Biochemist: The target is a RidA family protein.

Target sequence: MKVQITSDNAPAAIGPYSQAIDAGPLVFLSGQLPLDTAGRITGQDIESQTKQAFSNIAAILQTAGLDLGHVVKCQVFMTNLGDFGRMNAVYEATFKPFGTYPARTTVQAGALPKGALIEIDAIATKDRDGKK

Starting minibinder: DDEDEEDEEVEVAEIRLGEDEYAVLTLRTTDIEEDGEEKERYSLRVDVYHNGGKPVYRLTATTTDREEFLEALERVLEVIERRIERNRRHHHH

Folding the sequences together gives this model.
């Protein structure tokens, strides 16, 4: 059974997809572009866009009572892997407060919607670190 | 069919999540006809509000399977519990 998750604090879905789906033990998030809630790209550099993508992920997770510490997997799509080190610094700062880092795939894409430099999707678990 | 009118039952509950936050849970059962077949459609909606404001979060599920509907309700109640717990920890900092 799928439960649709919708947050007004993240960019609205602009097509035939959900911001996120609670599928039971796991929550699957759509790829998050570095958009504000008005659907505009925020920031011109990779650092700003990476921060915004994670802010959108965090806002969506909050709807389910979760935070970035519940993320177990990220897929990172970048238009230029020359930016990897700068993206990675933001990624590290984002997850370091939560301890164990998510699993990650990073690849270069030919293009991303709206001319974004980065898109990130995530999978979160509802049982953080097996705690009761 | 009796003039194509759909019967609908609605249950509403308000749940306090914290000092400035509450949820409105809406359960809806609608008699429908789909492909010549009579069914019941179950829908679940939670709207989360901060005092006096617009809803800021929504959880929704719709199904014609009663067992799936009960599972979705259980998951939504878990979300509500997590939000109550999160608000409690915020107050304890």
């Amino acid at each position: 059974m799928k439960v649709q998750i919708t947050s007004d604090n993240a960019p609205a879905a602009i097509g035939p997809y959900s911001q996120a789906i609670d599928a039971g033990p796991l929550v699957f998030l759509s790829g998050q572009l570095p958009l504000d809630t008005a659907g505009r790209i925020t920031g011109q550099d990779i650092e700003s866009q990476t921060k915004q993508a994670f802010s959108n992920i965090a806002a969506i997770l909050q709807t389910a009572g979760l935070d970035l510490g519940h993320v177990v997997k990220c897929q990172v799509f970048m238009t230029n892997l020359g930016d990897f080190g700068r993206m990675n610094a933001v990624y590290e700062a984002t997850f370091k407060p939560f301890g164990t880092y998510p699993a990650r795939t990073t690849v270069q894409a030919g293009a991303l919607p709206k001319g974004a430099l980065i898109e990130i999707d995530a999978i979160a678990t509802k049982d953080r670190d097996g705690k009761k | 069919d009796d003039e194509d009118e759909e019967d609908e039952e609605v249950e509403v509950a308000e749940i306090r999540l914290g000092e400035d936050e509450y949820a409105v849970l809406t359960l809806r059962t609608t008699d429908i006809e789909e492909d010549g077949e009579e069914k019941e459609r179950y829908s679940l909606r939670v709207d989360v509000y901060h005092n006096g404001g617009k809803p800021v979060y929504r959880l929704t599920a719709t199904t014609t399977d009663r067992e799936e509907f009960l599972e979705a309700l259980e998951r939504v109640l878990e979300v509500i519990e997590r939000r109550i717990e999160r608000n409690r920890r915020h107050h304890h900092h």

Every structure and effect here is predicted, with no binding measurements behind it.

Does E to Q at position 71 of the binder improve binding, or is it a liability?

Structural biologist: Neither; it's predicted to be neutral. With or without this charge on the second helix, the binder has no reliable placement on the target. The starting design remains the incumbent.

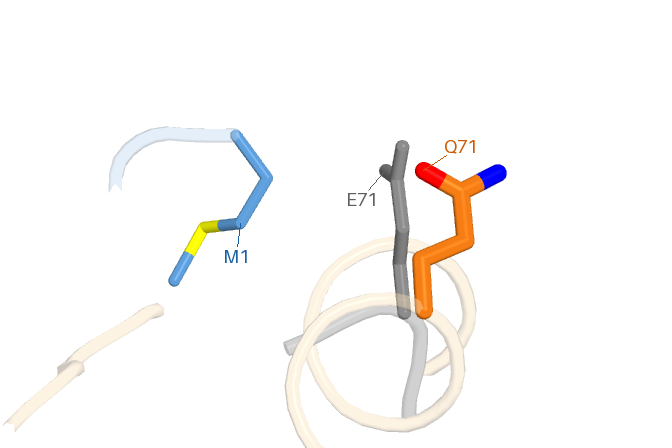
E to Q at position 71 near target M1, with the old side chain gray, the new one orange and target residues blue. Each close-up shows one of several predicted models, with close polar atoms joined by dashes; some don't hold up in repeat predictions, and the text doesn't count them.

Biochemist: True or false: Y to A at position 57 would boost affinity.

Structural biologist: True, predicted affinity goes up sharply. The binder now docks convincingly, with A57, on its fourth strand, resting against target T63. The bulky tyrosine probably kept the surfaces from meeting. This mutant becomes the incumbent.

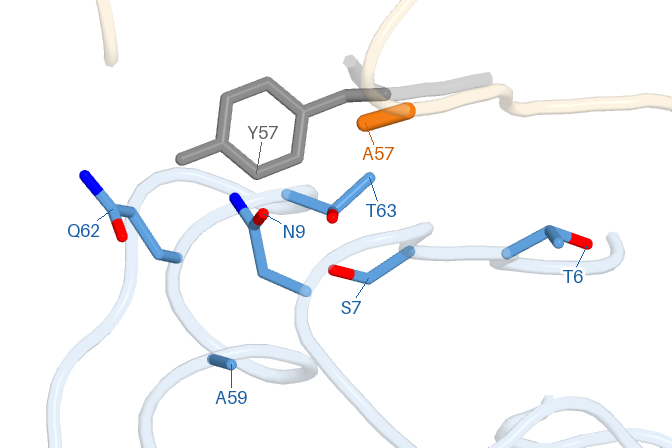
Y to A at position 57, with target T6, S7, N9, A59, Q62 and T63.

Biochemist: Rate R to K at position 58 as positive, negative or null for affinity.

Structural biologist: Negative, most likely. Both residues lie against target T6 and share a backbone hydrogen bond with it, and binder R86 even gains contact with target Q62. The contacts don't explain the drop. Arginine stays.

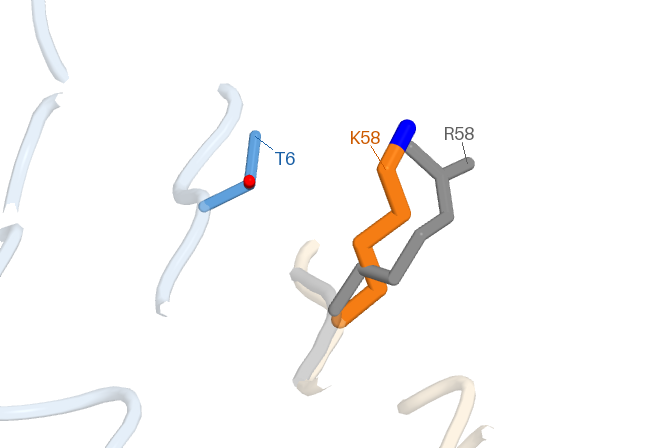
R to K at position 58, with target T6.

Biochemist: Gain, loss or no change from R to Q at position 75 together with R to M at position 86?

Structural biologist: A predicted gain. Both sit on the second helix. R75 forms a salt bridge with target D22, but also lies near the like charge of target K126. Q75 hydrogen-bonds to D22 instead, keeps the bonds to the target's M1 and D22 backbone, and adds packing on its V3. R86 only grazes target G65 and L66, whereas M86 settles against G65. Binder R83 also meets target T63.

Less repulsion and better nonpolar packing could each help, but I can't divide the credit. Both changes are carried forward.

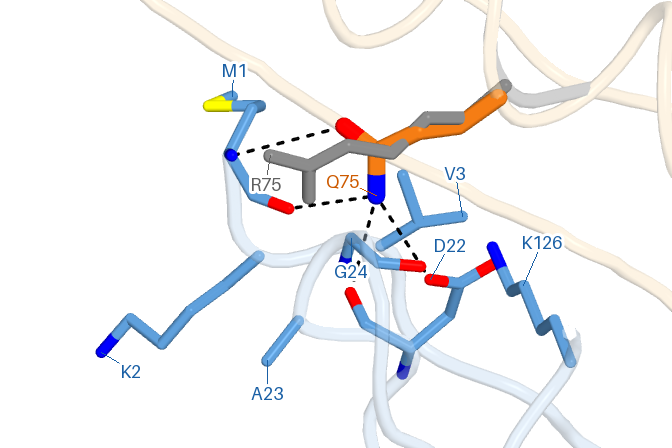
R to Q at position 75, with target M1, V3, D22, G24 and K126.

Biochemist: Where does the mutant with E to D at position 68 stand relative to the incumbent?

Structural biologist: Level with it in predicted binding. Either acid on the second helix touches target M1, so the extra length seems unnecessary. E68 stays.

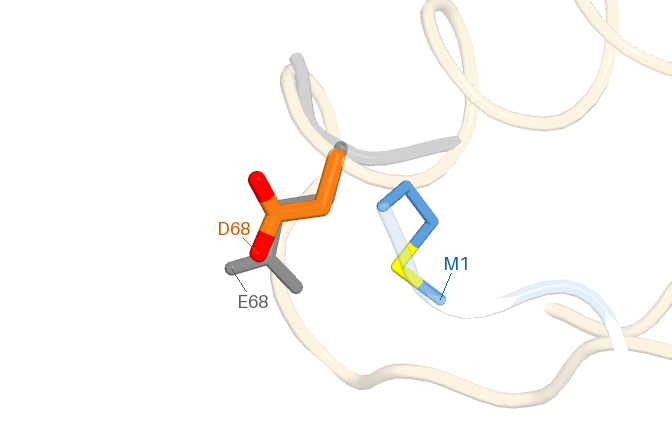
E to D at position 68, with target M1.

Biochemist: Does E to D at position 3 help binding or hurt it?

Structural biologist: Neither, by prediction. This residue is on the first helix and makes no lasting contact with the target in either form. The change is set aside.

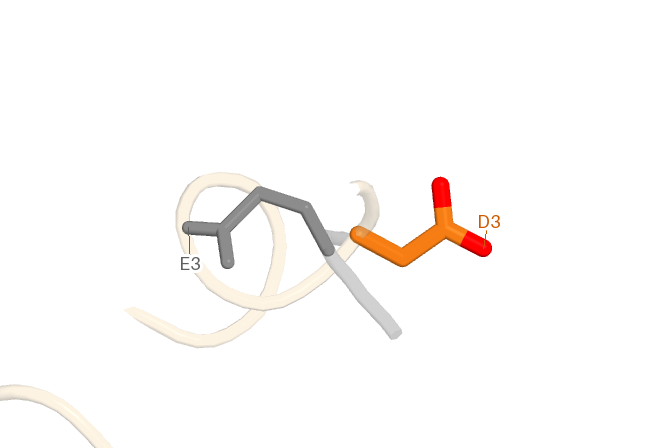
E to D at position 3, with no target residue near enough to draw.

Biochemist: True or false: V to A at position 79 would raise affinity.

Structural biologist: True, predicted affinity rises. Both side chains pack against target A64. Some contacts actually disappear: binder L59 leaves target V3, binder Q75 leaves target G24, and binder R83 loses its hydrogen bond to the target's T63 backbone. Perhaps alanine lets the second helix sit more comfortably, though the contacts alone don't show why. This is the new incumbent.

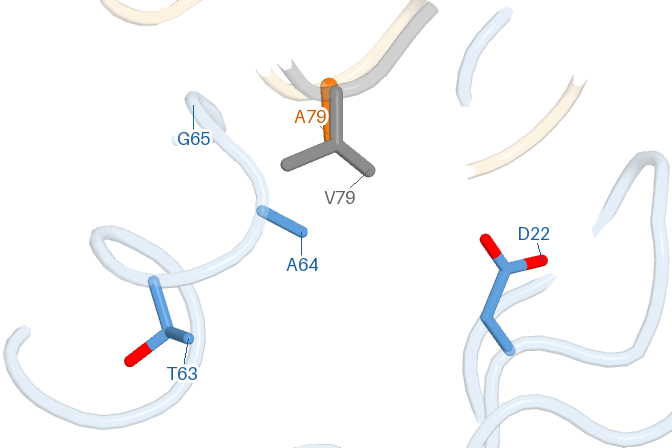
V to A at position 79, with target D22, T63, A64 and G65.

Biochemist: Positive, negative or null for A to V at position 72?

Structural biologist: Negative, most likely. Alanine on the second helix touches target M1. Valine reaches target V3 too, and binder L59 regains that residue. But binder Q75 loses V3 and its hydrogen bonds to the target's M1 and D22 backbone. The added bulk seems to displace a valuable neighbour, so alanine stays.

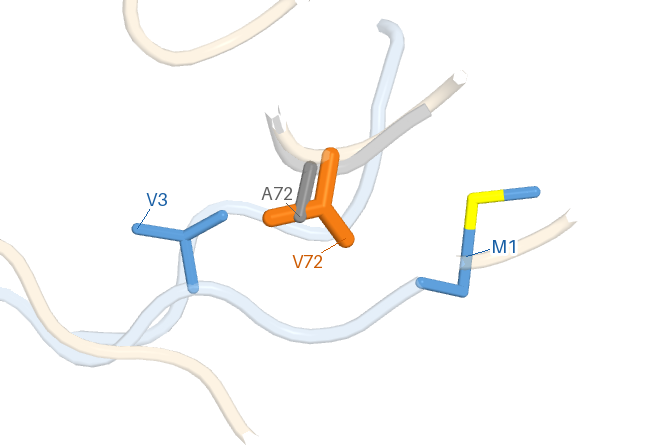
A to V at position 72, with target M1 and V3.

Biochemist: Gain, loss or no change from V to A at position 56?

Structural biologist: No change is predicted. This fourth-strand residue bonds to target D8 backbone to backbone, which alanine does equally well. The incumbent keeps valine.

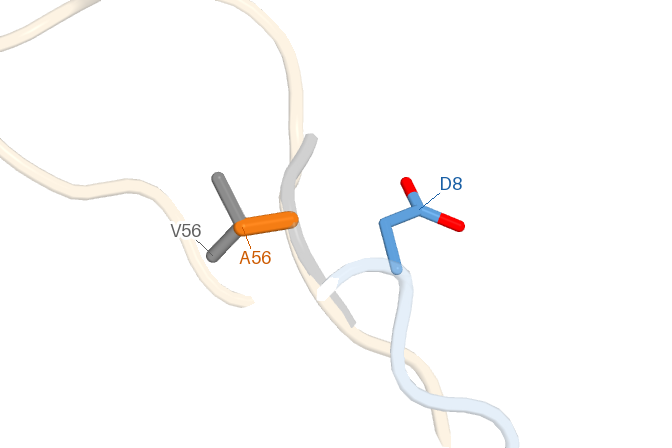
V to A at position 56, with target D8.

Biochemist: Where does R to V at position 82 leave us against the incumbent?

Structural biologist: Far behind in predicted binding. From the second helix, R82 hydrogen-bonds to the target's A64 backbone and lies along its G65, L66 and K126. Valine retains only G65. Binder M86 also loses target G65 and L66, and binder Q75 stops packing on target M1. Arginine's reach and hydrogen bond apparently outweigh any repulsion from K126, and it stays.

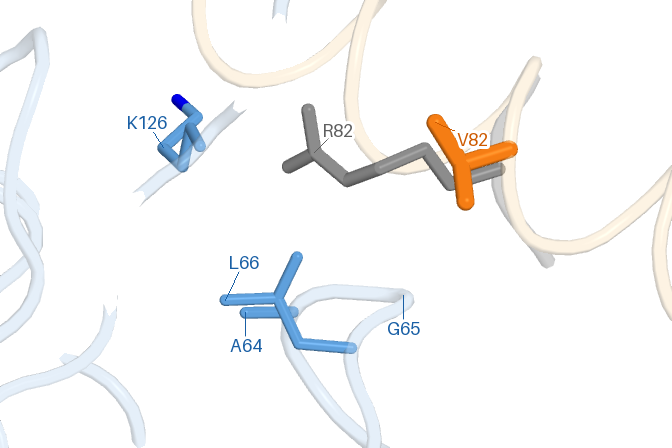
R to V at position 82, with target A64, G65, L66 and K126.

Biochemist: Is L to F at position 59 an improvement or a liability?

Structural biologist: It's a predicted liability. Leucine on the fourth strand nestles against target I5 and T63. Phenylalanine adds target V3 and A64, and binder R83 picks up target T63. Touching more need not mean fitting better, and the rigid ring may crowd this spot. Leucine is retained.

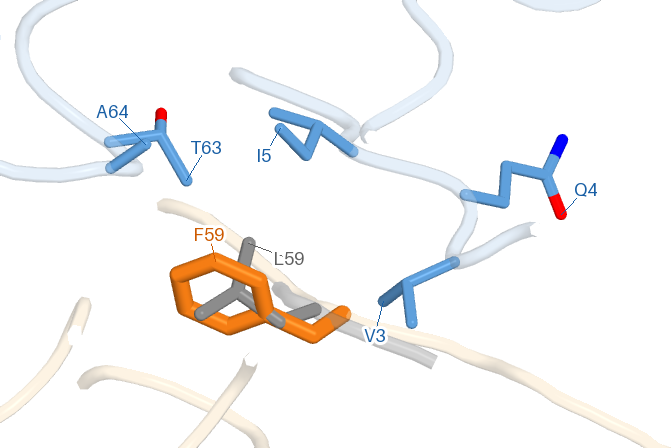
L to F at position 59, with target V3, Q4, I5, T63 and A64.

Biochemist: True or false: T to I at position 62 would boost affinity.

Structural biologist: False; predicted affinity stays level. Either fourth-strand residue merely brushes target M1, so a more hydrophobic side chain probably has little to bury. Threonine stays.

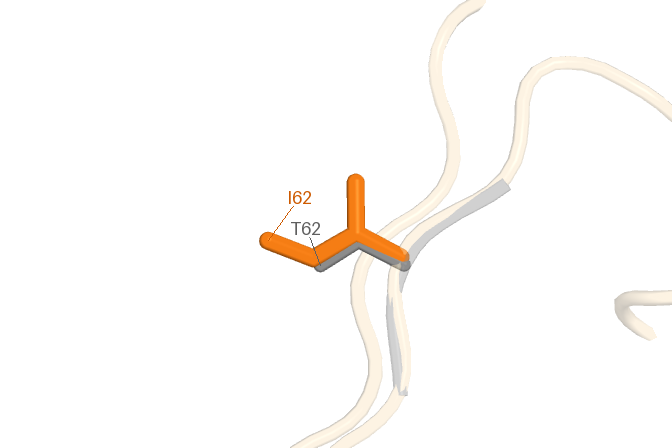
T to I at position 62, with no target residue near enough to draw.

Biochemist: How would you rate R to K at position 89 for affinity?

Structural biologist: Null, most likely. Neither side chain, late in the second helix, holds a persistent contact with the target. The incumbent stands.

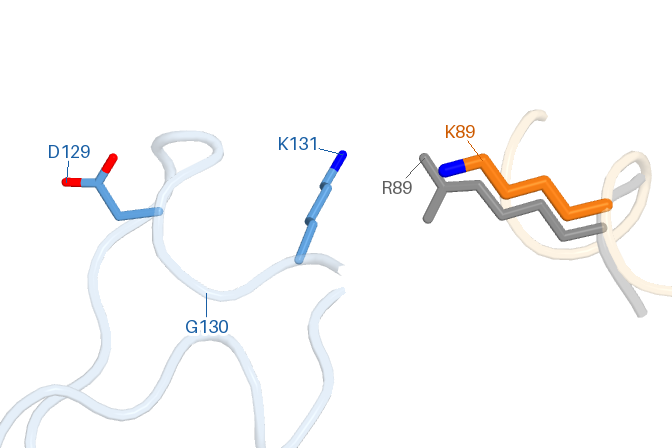
R to K at position 89, with target D129, G130 and K131.

Biochemist: Gain, loss or no change from A to V at position 61?

Structural biologist: A large predicted loss. A61, on the fourth strand, lies against target V3, and with valine the binder no longer docks reliably. I infer that there is room here for a methyl group and little else. Alanine remains.

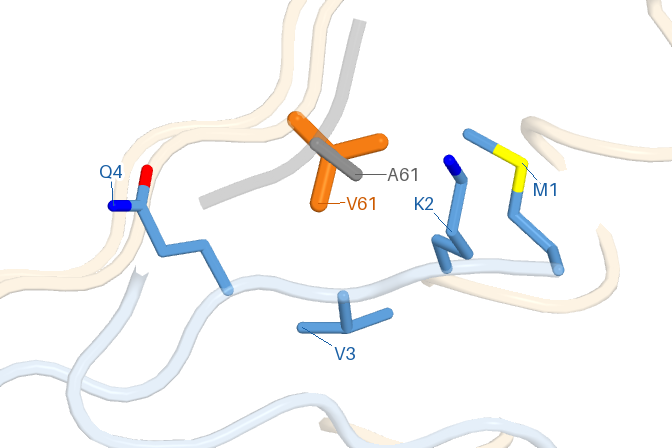
A to V at position 61, the mutant overlaid on the earlier design's pose, with target M1, K2, V3 and Q4.

Biochemist: How does the mutant with E to D at position 71 compare with the incumbent?

Structural biologist: They're level in predicted binding. Both acids only skim target M1, and renewed contact between binder L59 and target V3 brings no evident benefit. Glutamate stays.

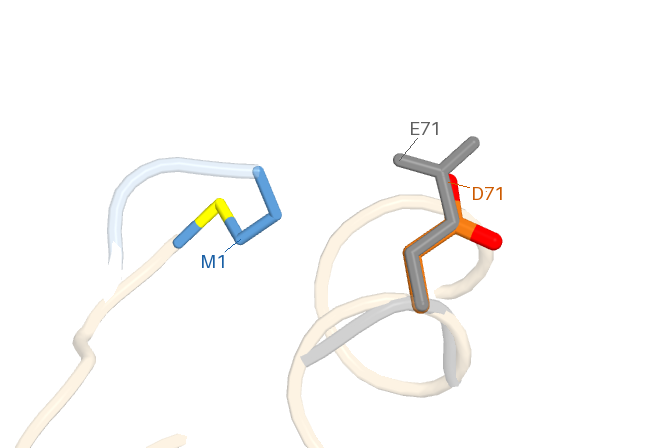
E to D at position 71, with target M1.

Biochemist: Do A to E at position 72 and M to Y at position 86 together improve binding, or are they a liability?

Structural biologist: A severe liability, by prediction. The incumbent has A72 against target M1 and M86 against target G65 and L66, but this mutant finds no dependable binding position. Glutamate brings bulk and charge where valine already fares poorly, and tyrosine may suit the target's loop less than flexible methionine. Either or both could be responsible, and neither is kept.

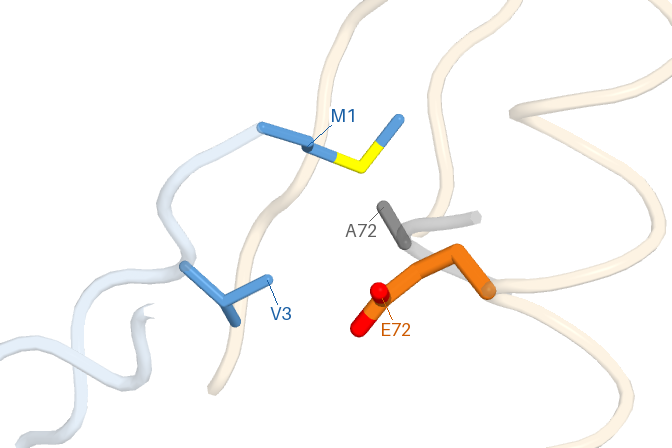
A to E at position 72, with target M1 and V3.

Biochemist: True or false: E to P at position 71 would raise affinity.

Structural biologist: False; predicted affinity goes down. The faint contact with target M1 vanishes, although binder L59 gains target V3 and binder R83 gains target T63. Since aspartate is tolerated, the likelier cause is proline, which lacks a backbone hydrogen-bond donor, distorting the helix that carries A72 and Q75. The change is dropped.

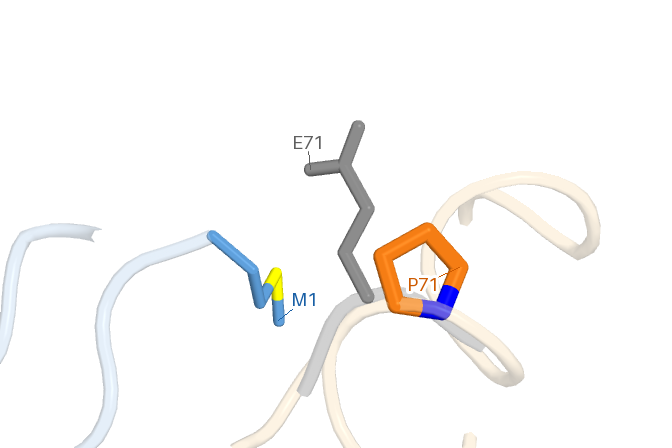
E to P at position 71, with target M1.

Biochemist: Rate V to N at position 56 combined with R to Q at position 89.

Structural biologist: Null for affinity, most likely. N56 preserves the backbone bond to target D8, and Q89, like arginine, has no stable partner on the target. That agrees with the earlier changes at both positions. Neither is adopted.

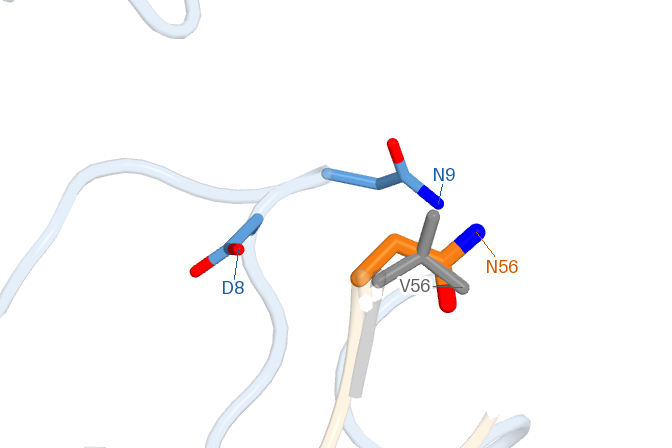
V to N at position 56, with target D8 and N9.

Biochemist: Gain, loss or no change from revisiting E to D at position 68?

Structural biologist: Again, no change is predicted. Aspartate meets target M1 just as glutamate does, and the incumbent is unchanged.

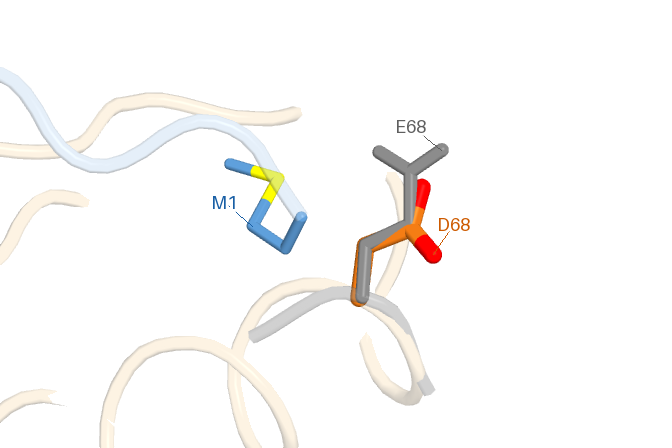
E to D at position 68, with target M1.

Biochemist: Which design is best overall?

Structural biologist: The one combining Y to A at position 57, R to Q at position 75, V to A at position 79 and R to M at position 86. Its predicted binding is far better than the start's, and its interface is modelled with confidence.

Final sequence: DDEDEEDEEVEVAEIRLGEDEYAVLTLRTTDIEEDGEEKERYSLRVDVYHNGGKPVARLTATTTDREEFLEALEQVLEAIERRIEMNRRHHHH

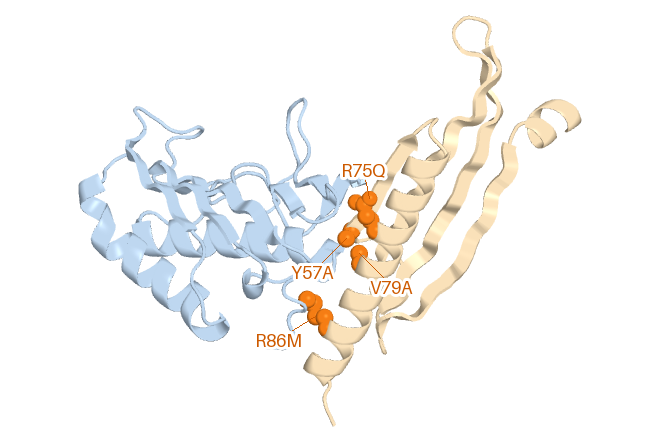
The final complex, with the target pale blue, the binder pale orange and side chains that differ from the start as orange spheres.

Biochemist: So what does this target want from a binder?

Structural biologist: The predictions favor a strand and a helix working together. The binder's strand pairs its backbone at 56, 58 and 60 with target D8, T6 and Q4, respectively. The side chain matters little at 56, but arginine is preferred at 58, where it forms a salt bridge with target D8 in the final model. Between and beside those bonds, the fit calls for alanine at 57 against target T63, leucine at 59 against target I5 and T63, and alanine at 61 against target V3.

On the binder's helix, they favor alanine at 72 and 79, facing target M1 and A64. Longer side chains do the reaching: R82 to the target's A64 backbone and the loop after it, and R83 to its Q62 backbone. Q75, bonding to target M1 and D22, and M86, covering target G65 and L66, are favored as a pair.

The things to avoid are extra bulk at binder positions 57, 59, 61, 72 and 79, a short side chain at 82, and proline at 71. The changes tried at 3, 62, 68 and 89 make little predicted difference. Here a close fit and preserved hydrogen bonds appear to matter more than touching additional target residues.